Nanobody variants against a PRD domain-containing protein

The target is a PRD domain-containing protein from Bacillales: MDETLQERLEILEASHQISPEIRAHVTRFVEGFERTHAVVLGEANAGAFVTHFAIACARLQQGKPVEECPESIAELARRYPELREQASRMFDGIAENATEAEVGFLTMYLCLLLGKES

The starting nanobody, numbered sequentially along its chain: QLQLVESGGGLVQPGGSLRLSCEASGSIFSLDAMAWYRQAPGKQRELVAVITSDGNIKYADSVKGRFTISRDNAKNTVYLQMNSLRPEDTAIYYCAATESIFFSVSLHWGKGTPVTVSS

Predicted starting complex, target first:
Amino acid sequence: MDETLQERLEILEASHQISPEIRAHVTRFVEGFERTHAVVLGEANAGAFVTHFAIACARLQQGKPVEECPESIAELARRYPELREQASRMFDGIAENATEAEVGFLTMYLCLLLGKES
Amino acid sequence: QLQLVESGGGLVQPGGSLRLSCEASGSIFSLDAMAWYRQAPGKQRELVAVITSDGNIKYADSVKGRFTISRDNAKNTVYLQMNSLRPEDTAIYYCAATESIFFSVSLHWGKGTPVTVSS
Repeated sequence: MDETLQERLEILEASHQISPEIRAHVTRFVEGFERTHAVVLGEANAGAFVTHFAIACARLQQGKPVEECPESIAELARRYPELREQASRMFDGIAENATEAEVGFLTMYLCLLLGKES
Repeated sequence: QLQLVESGGGLVQPGGSLRLSCEASGSIFSLDAMAWYRQAPGKQRELVAVITSDGNIKYADSVKGRFTISRDNAKNTVYLQMNSLRPEDTAIYYCAATESIFFSVSLHWGKGTPVTVSS
């Protein structure tokens, strides 16, 4: 995993904004995604995603999920139901009771990551 | 848009001391953590110390007992008091901060301040 993405997770863990378990979960996802899609994720294409995913896991564990998202995000999740399903499974093993808003934001990030193939 | 500006770097002899400062300015929503990283020539950048807005602190093992991080929340400023400096502490020291904006967190970096420990 790229050094800059590791630094993002390191400072979040060191500041207690995420647990070590959340850091490991996000790291495994990034490495698995890179292998599955034969891409390299770095600061430019995945910095915001990595931070959002880690903080979303922490929100869910605290029982404080985002309850609503912009309609454009909800519409995107309906347009890409296979990506929405993949996004919902990203919380498997680390958090439960994700709202449609939380899944919707991750769906948006998956759309962005897969649209930057090169 | 948050900007971080470091100061206080320089040349010092082994066993000497330096105090680094980093001020956050610009449009600031909510600062969470402020931290110092350092990068020696040919090495990866490494975490030195972090302090949260409520005063929780963590140090790298290599600097424990010699460096002290502190923070003035009213000035949005973090400090690093570096004592008993060694040649191995020679590096560019970077300020970093996390900022909460709604339900997102962004990471900001300063430009760095060089510290050279040499006789």

All structures and binding outcomes here are computed predictions, and none has been measured.

The first trial makes F103G, which is predicted to reduce binding sharply. In the starting design, our initial reference, CDR3 residue Phe103 rests against target His52, Val66 and Phe105, and its backbone hydrogen-bonds to target Arg59. The glycine variant cannot be placed reliably on the target. Losing the ring probably costs hydrophobic contact and loosens the loop.

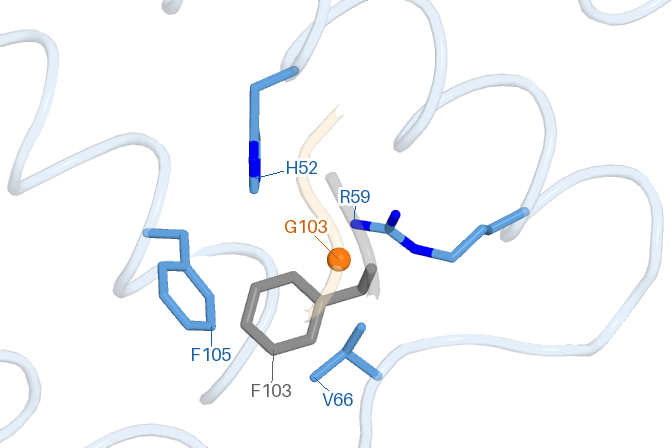
F103G near target His52, Arg59, Val66 and Phe105, with the old side chain gray, the new residue orange and the target blue. Throughout, dashed lines are the polar contacts of just the one model drawn; only those that persist from model to model count as bonds in the text.

From what the model says, T98W likely diminishes binding greatly. Thr98 in CDR3 touches target Ile11 and hydrogen-bonds to target Gln17. With tryptophan no dependable complex emerges, perhaps because the ring is too bulky and cannot stand in for the hydroxyl.

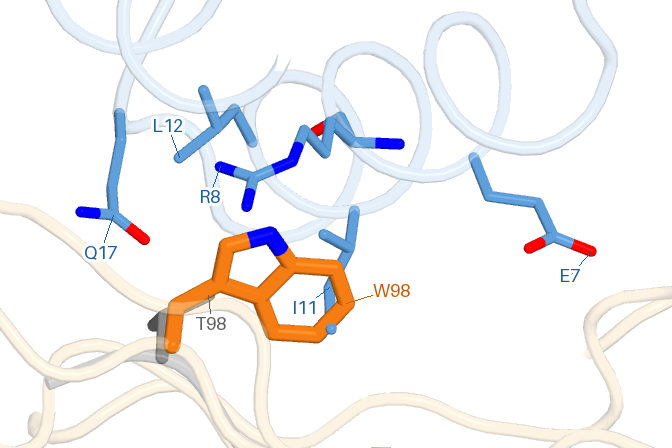
T98W overlaid on the reference pose, near target Ile11, Leu12 and Gln17.

With L107F, predicted affinity rises. Leu107 in CDR3 meets target Arg8 and Ile11, and phenylalanine also reaches target Leu12 and Thr51. Nearby contacts shift: binder Tyr37 and Val105 gain packing, while Ala35 and Thr98 lose their hold. The larger ring appears to cover this mostly nonpolar patch better, and the variant becomes the reference.

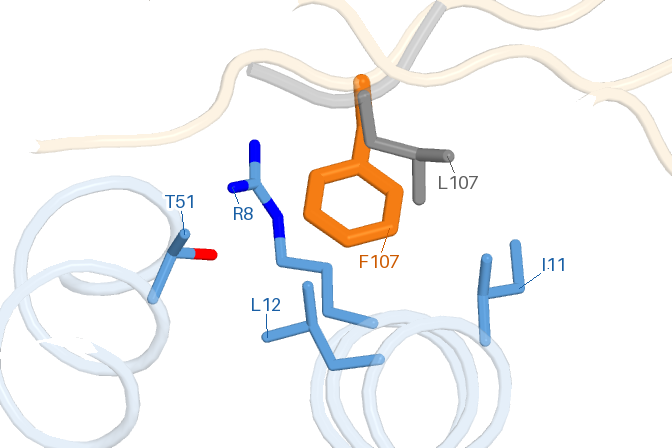
L107F among target Arg8, Ile11, Leu12 and Thr51.

In this binder, N56R/A96L boosts predicted binding. Asn56 in CDR2 has no steady partner, whereas arginine lies against target His16. At the base of CDR3, Ala96 only grazes target Ile11, and leucine packs against it. Either longer side chain could account for the gain, and both are carried forward.

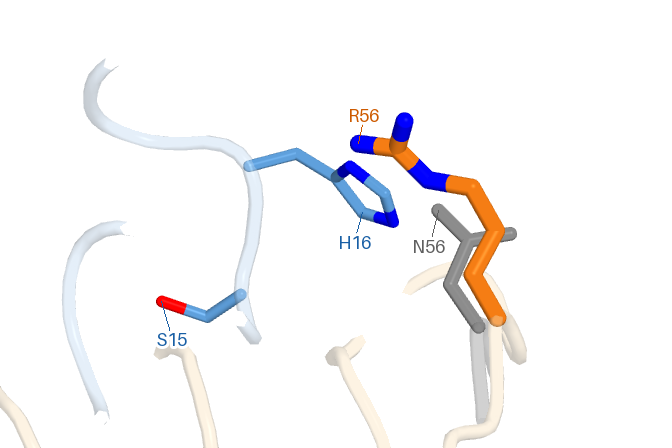
N56R beside target Ser15 and His16.

According to the model, F107Y likely weakens binding a great deal. Tyrosine keeps target Arg8 and Ile11 but loses Leu12 and Thr51, and binder Tyr37 and Leu47 lose their contacts with target Glu10. The added hydroxyl may be hard to bury here, shifting the ring and the framework with it. Phe107 stays.

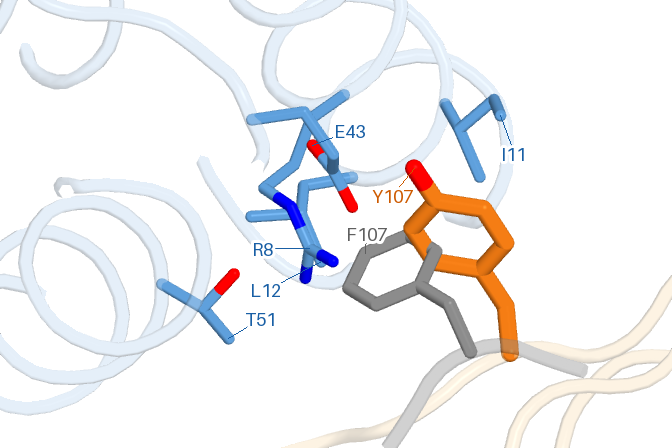
F107Y with target Arg8, Ile11, Leu12 and Thr51.

The next trial modifies the binder through D32H/V50D, and computed affinity falls steeply. Asp32 in CDR1 only brushes target Gln17, while Val50 in CDR2 sits on target Ile11 and Ala14. The variant has no reliable binding mode. A carboxylate against those nonpolar residues is a plausible cause, though the substitutions are not tested separately.

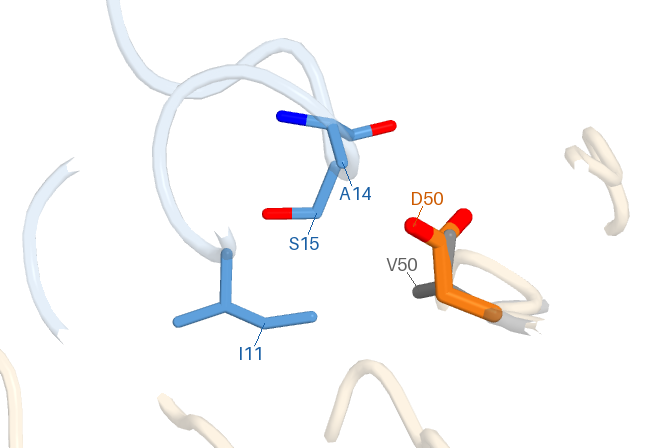
V50D overlaid on the reference pose, near target Ile11, Ala14 and Ser15.

R56K does not appreciably alter predicted binding. Lysine lies against target His16 just as arginine does, suggesting that either long, positively charged side chain serves. The reference keeps Arg56.

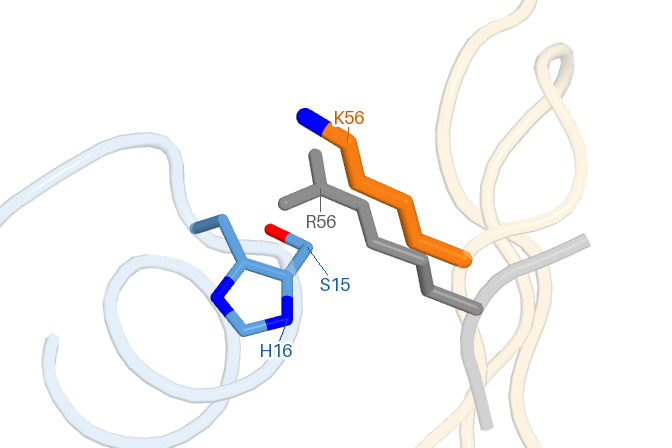
R56K beside target Ser15 and His16.

The model suggests that S104L likely has little effect on binding. Ser104 in CDR3 skims target Thr51, His52 and Ile55, and leucine skims only His52, so its extra bulk seems to go unused. Elsewhere, contacts are gained with target Gln17 and Arg59 and lost with Leu12. Serine is retained.

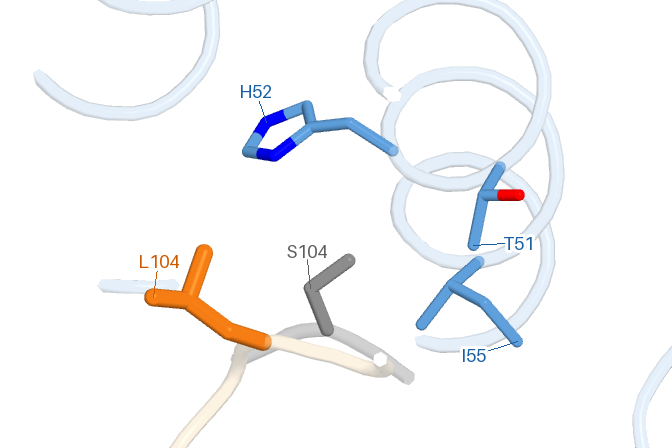
S104L near target Thr51, His52 and Ile55.

When the binder takes I101G/F103G, its expected affinity falls. Binder position 101 has no steady contact either way. Gly103 keeps the backbone hydrogen bond to target Arg59 but gives up the packing against target Val66 and Phe105. The drop is milder than in the first trial, possibly because the substitutions adopted since then support the interface, though I101G may also matter.

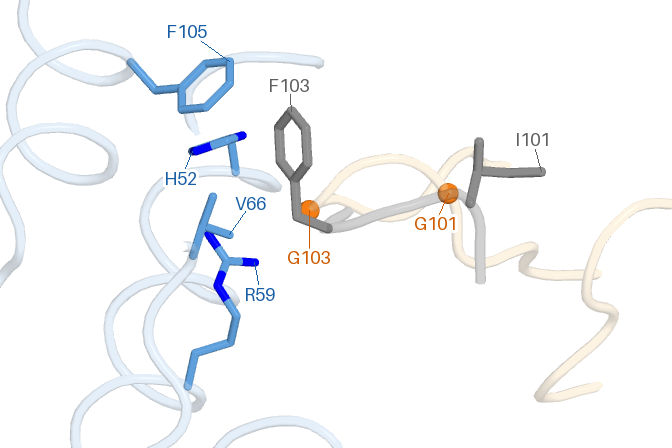
I101G/F103G with target His52, Arg59, Val66 and Phe105.

In this nanobody, D32S boosts modelled binding. Where aspartate hardly reaches target Gln17, serine hydrogen-bonds to it. Binder Thr98 also regains its bond to that glutamine, and Val50 picks up target Ser15. A small neutral hydroxyl seems to suit this polar edge better than a charge, and Ser32 joins the reference.

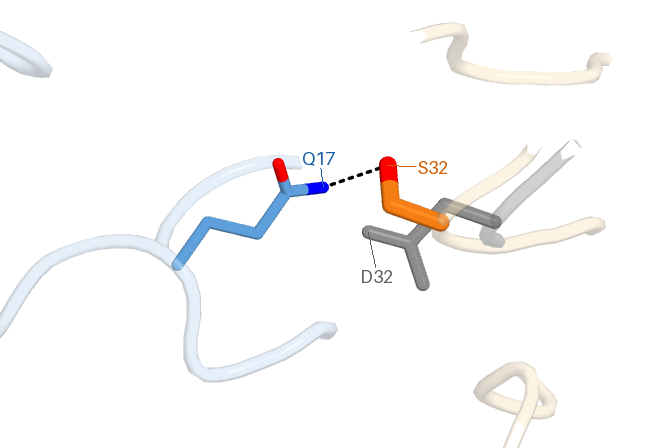
D32S next to target Gln17.

Tried again on this reference, S104L likely leaves binding about the same, going by the model. Ser104 now packs against target His52, which leucine only grazes. Binder Phe103 gains packing on target His52 and Arg59, while binder Val50, Val105 and Trp109 give up some of theirs. These shifts may cancel, and the reference stands.

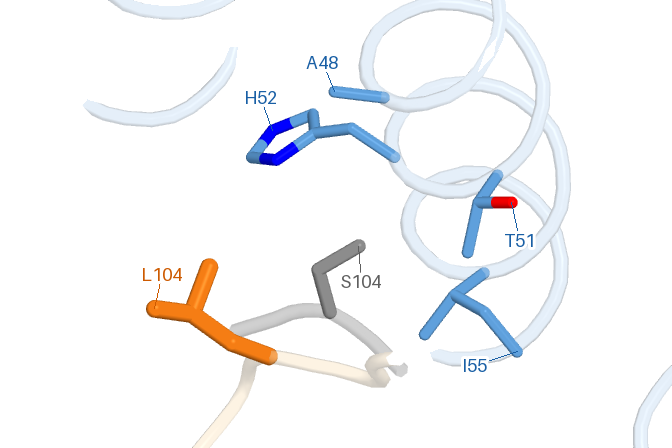
S104L near target Ala48, Thr51, His52 and Ile55.

With F103L/S104Q, predicted affinity falls a long way. Leu103 still touches target Val66 and Phe105 and adds His52, but its backbone hydrogen bond moves from target Arg59 to His52. Gln104 hydrogen-bonds to target Tyr109 and the backbone of target Ala48, while binder Trp109 leaves target Glu7. The contacts do not readily explain so large a loss, and neither substitution can be singled out.

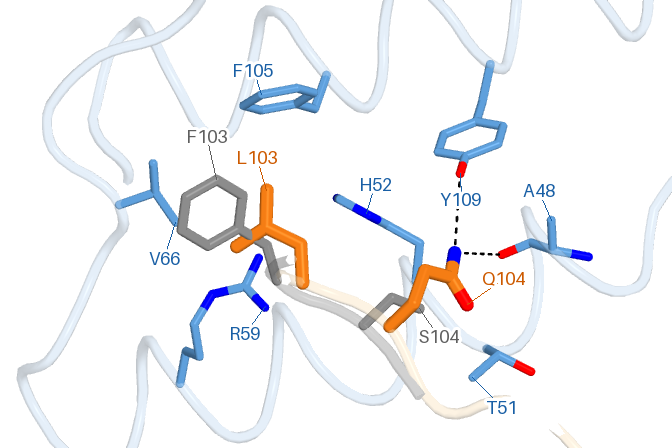
F103L/S104Q among target Ala48, His52, Arg59, Val66, Phe105 and Tyr109.

V50S strongly reduces computed binding. Val50 spans target Ile11, Ala14 and Ser15, whereas serine makes only a glancing contact with Ala14. Together with the trial containing V50D, this suggests that the position needs a nonpolar side chain large enough to meet the helix.

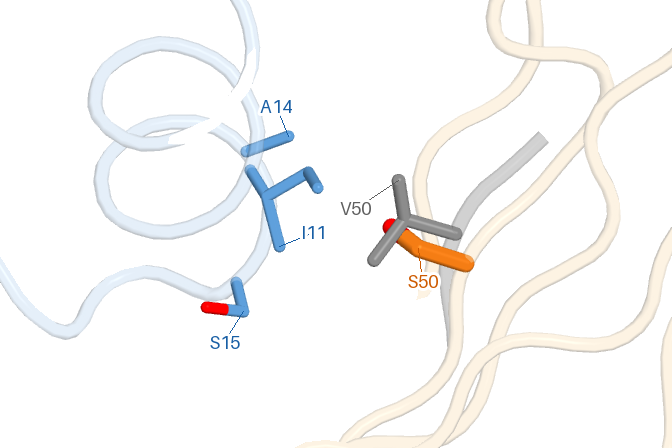
V50S facing target Ile11, Ala14 and Ser15.

By the model's account, V105N/F107W likely diminishes binding severely. In the reference, Val105 covers target Leu12 and Ile55, and Phe107 shares Leu12. The variant finds no convincing placement. Asparagine may be too polar for this patch, tryptophan too large, or both.

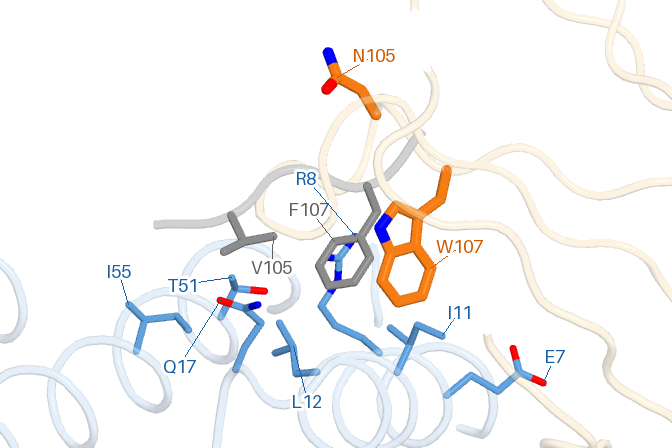
V105N/F107W near target Arg8, Ile11, Leu12, Thr51 and Ile55.

The binder next receives T98A, and its predicted affinity drops sharply. Alanine cannot make the threonine's hydrogen bond to target Gln17, and binder Ser32 loses its bond there too. Since both a larger and a smaller replacement fare badly, threonine's compact shape and hydroxyl probably both suit the site.

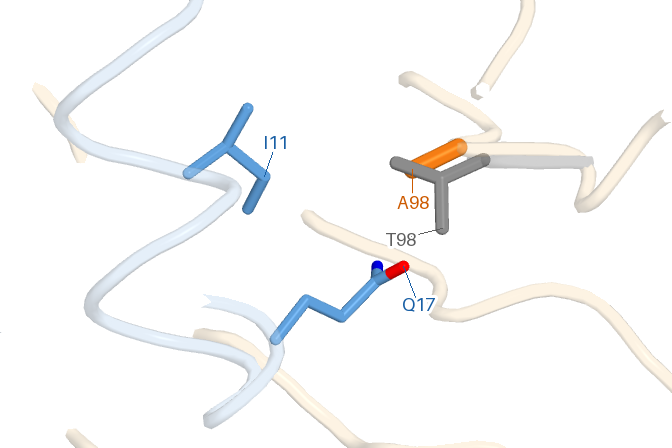
T98A beside target Ile11 and Gln17.

In this binder, T52S leaves predicted binding essentially unchanged. Thr52 in CDR2 rests on target Ser15, while serine only brushes Ser15 and His16. The methyl group apparently contributes little, and the reference keeps threonine.

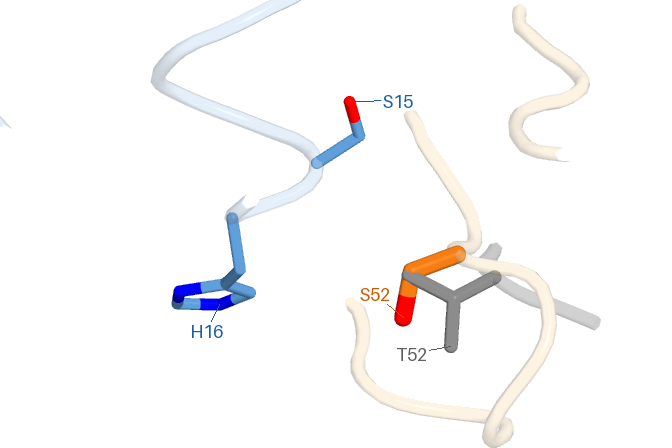
T52S near target Ser15 and His16.

From what the model says, F102R likely enhances binding, and it is adopted. Neither residue at this CDR3 position touches the target steadily, so contacts do not explain the gain. Replacing a presumably exposed hydrophobic ring with a charged side chain might favor the loop's bound shape, but that is conjecture.

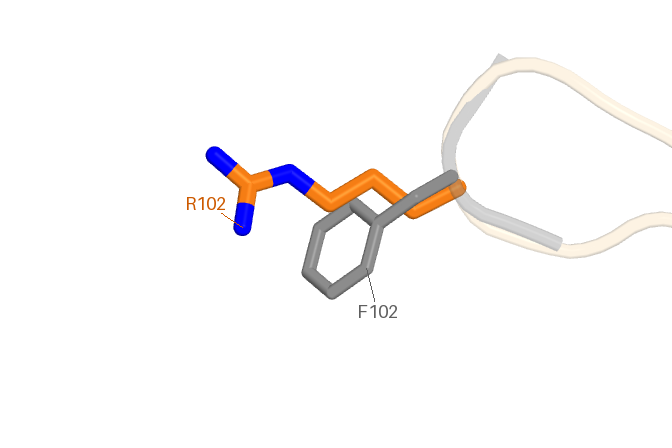
F102R, with no target residue close enough to be drawn.

The best design overall carries D32S/N56R/A96L/F102R/L107F and is predicted to bind far better than the start: QLQLVESGGGLVQPGGSLRLSCEASGSIFSLSAMAWYRQAPGKQRELVAVITSDGRIKYADSVKGRFTISRDNAKNTVYLQMNSLRPEDTAIYYCLATESIRFSVSFHWGKGTPVTVSS

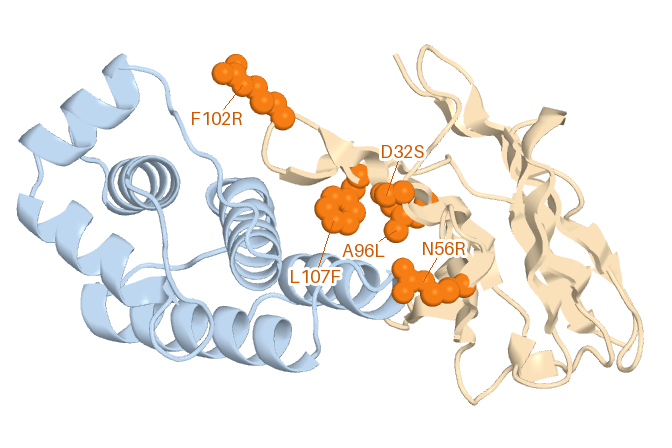
The final complex, with the target pale blue, the binder pale orange and the side chains that differ from the start as orange spheres.

Against this target, the predictions favor close nonpolar coverage of the helical surface around Ile11, Leu12, Ala14 and Ile55. On the binder, that means valine at 50 and phenylalanine at 107, supported by Leu96 and Val105, which are only varied alongside other substitutions. Binder Phe103 extends the coverage to target Val66 and Phe105, with its backbone bonded to target Arg59.

Around that core, the predictions favor small hydroxyl side chains near target Gln17, namely binder Thr98 and Ser32, although the serine's bond is not among the final model's steady contacts. Arginine or lysine at binder 56 suits target His16. Framework residues Tyr37, Gln44 and Arg45, never varied, make polar contacts with target Glu10, Glu3 and Glu7, respectively. Binder position 52 tolerates serine, 104 tolerates leucine, and 102 does better with arginine than phenylalanine. The models argue against polar residues at 50, tyrosine at 107, alanine or tryptophan at 98, glycine at 103, and the pairs F103L/S104Q and V105N/F107W.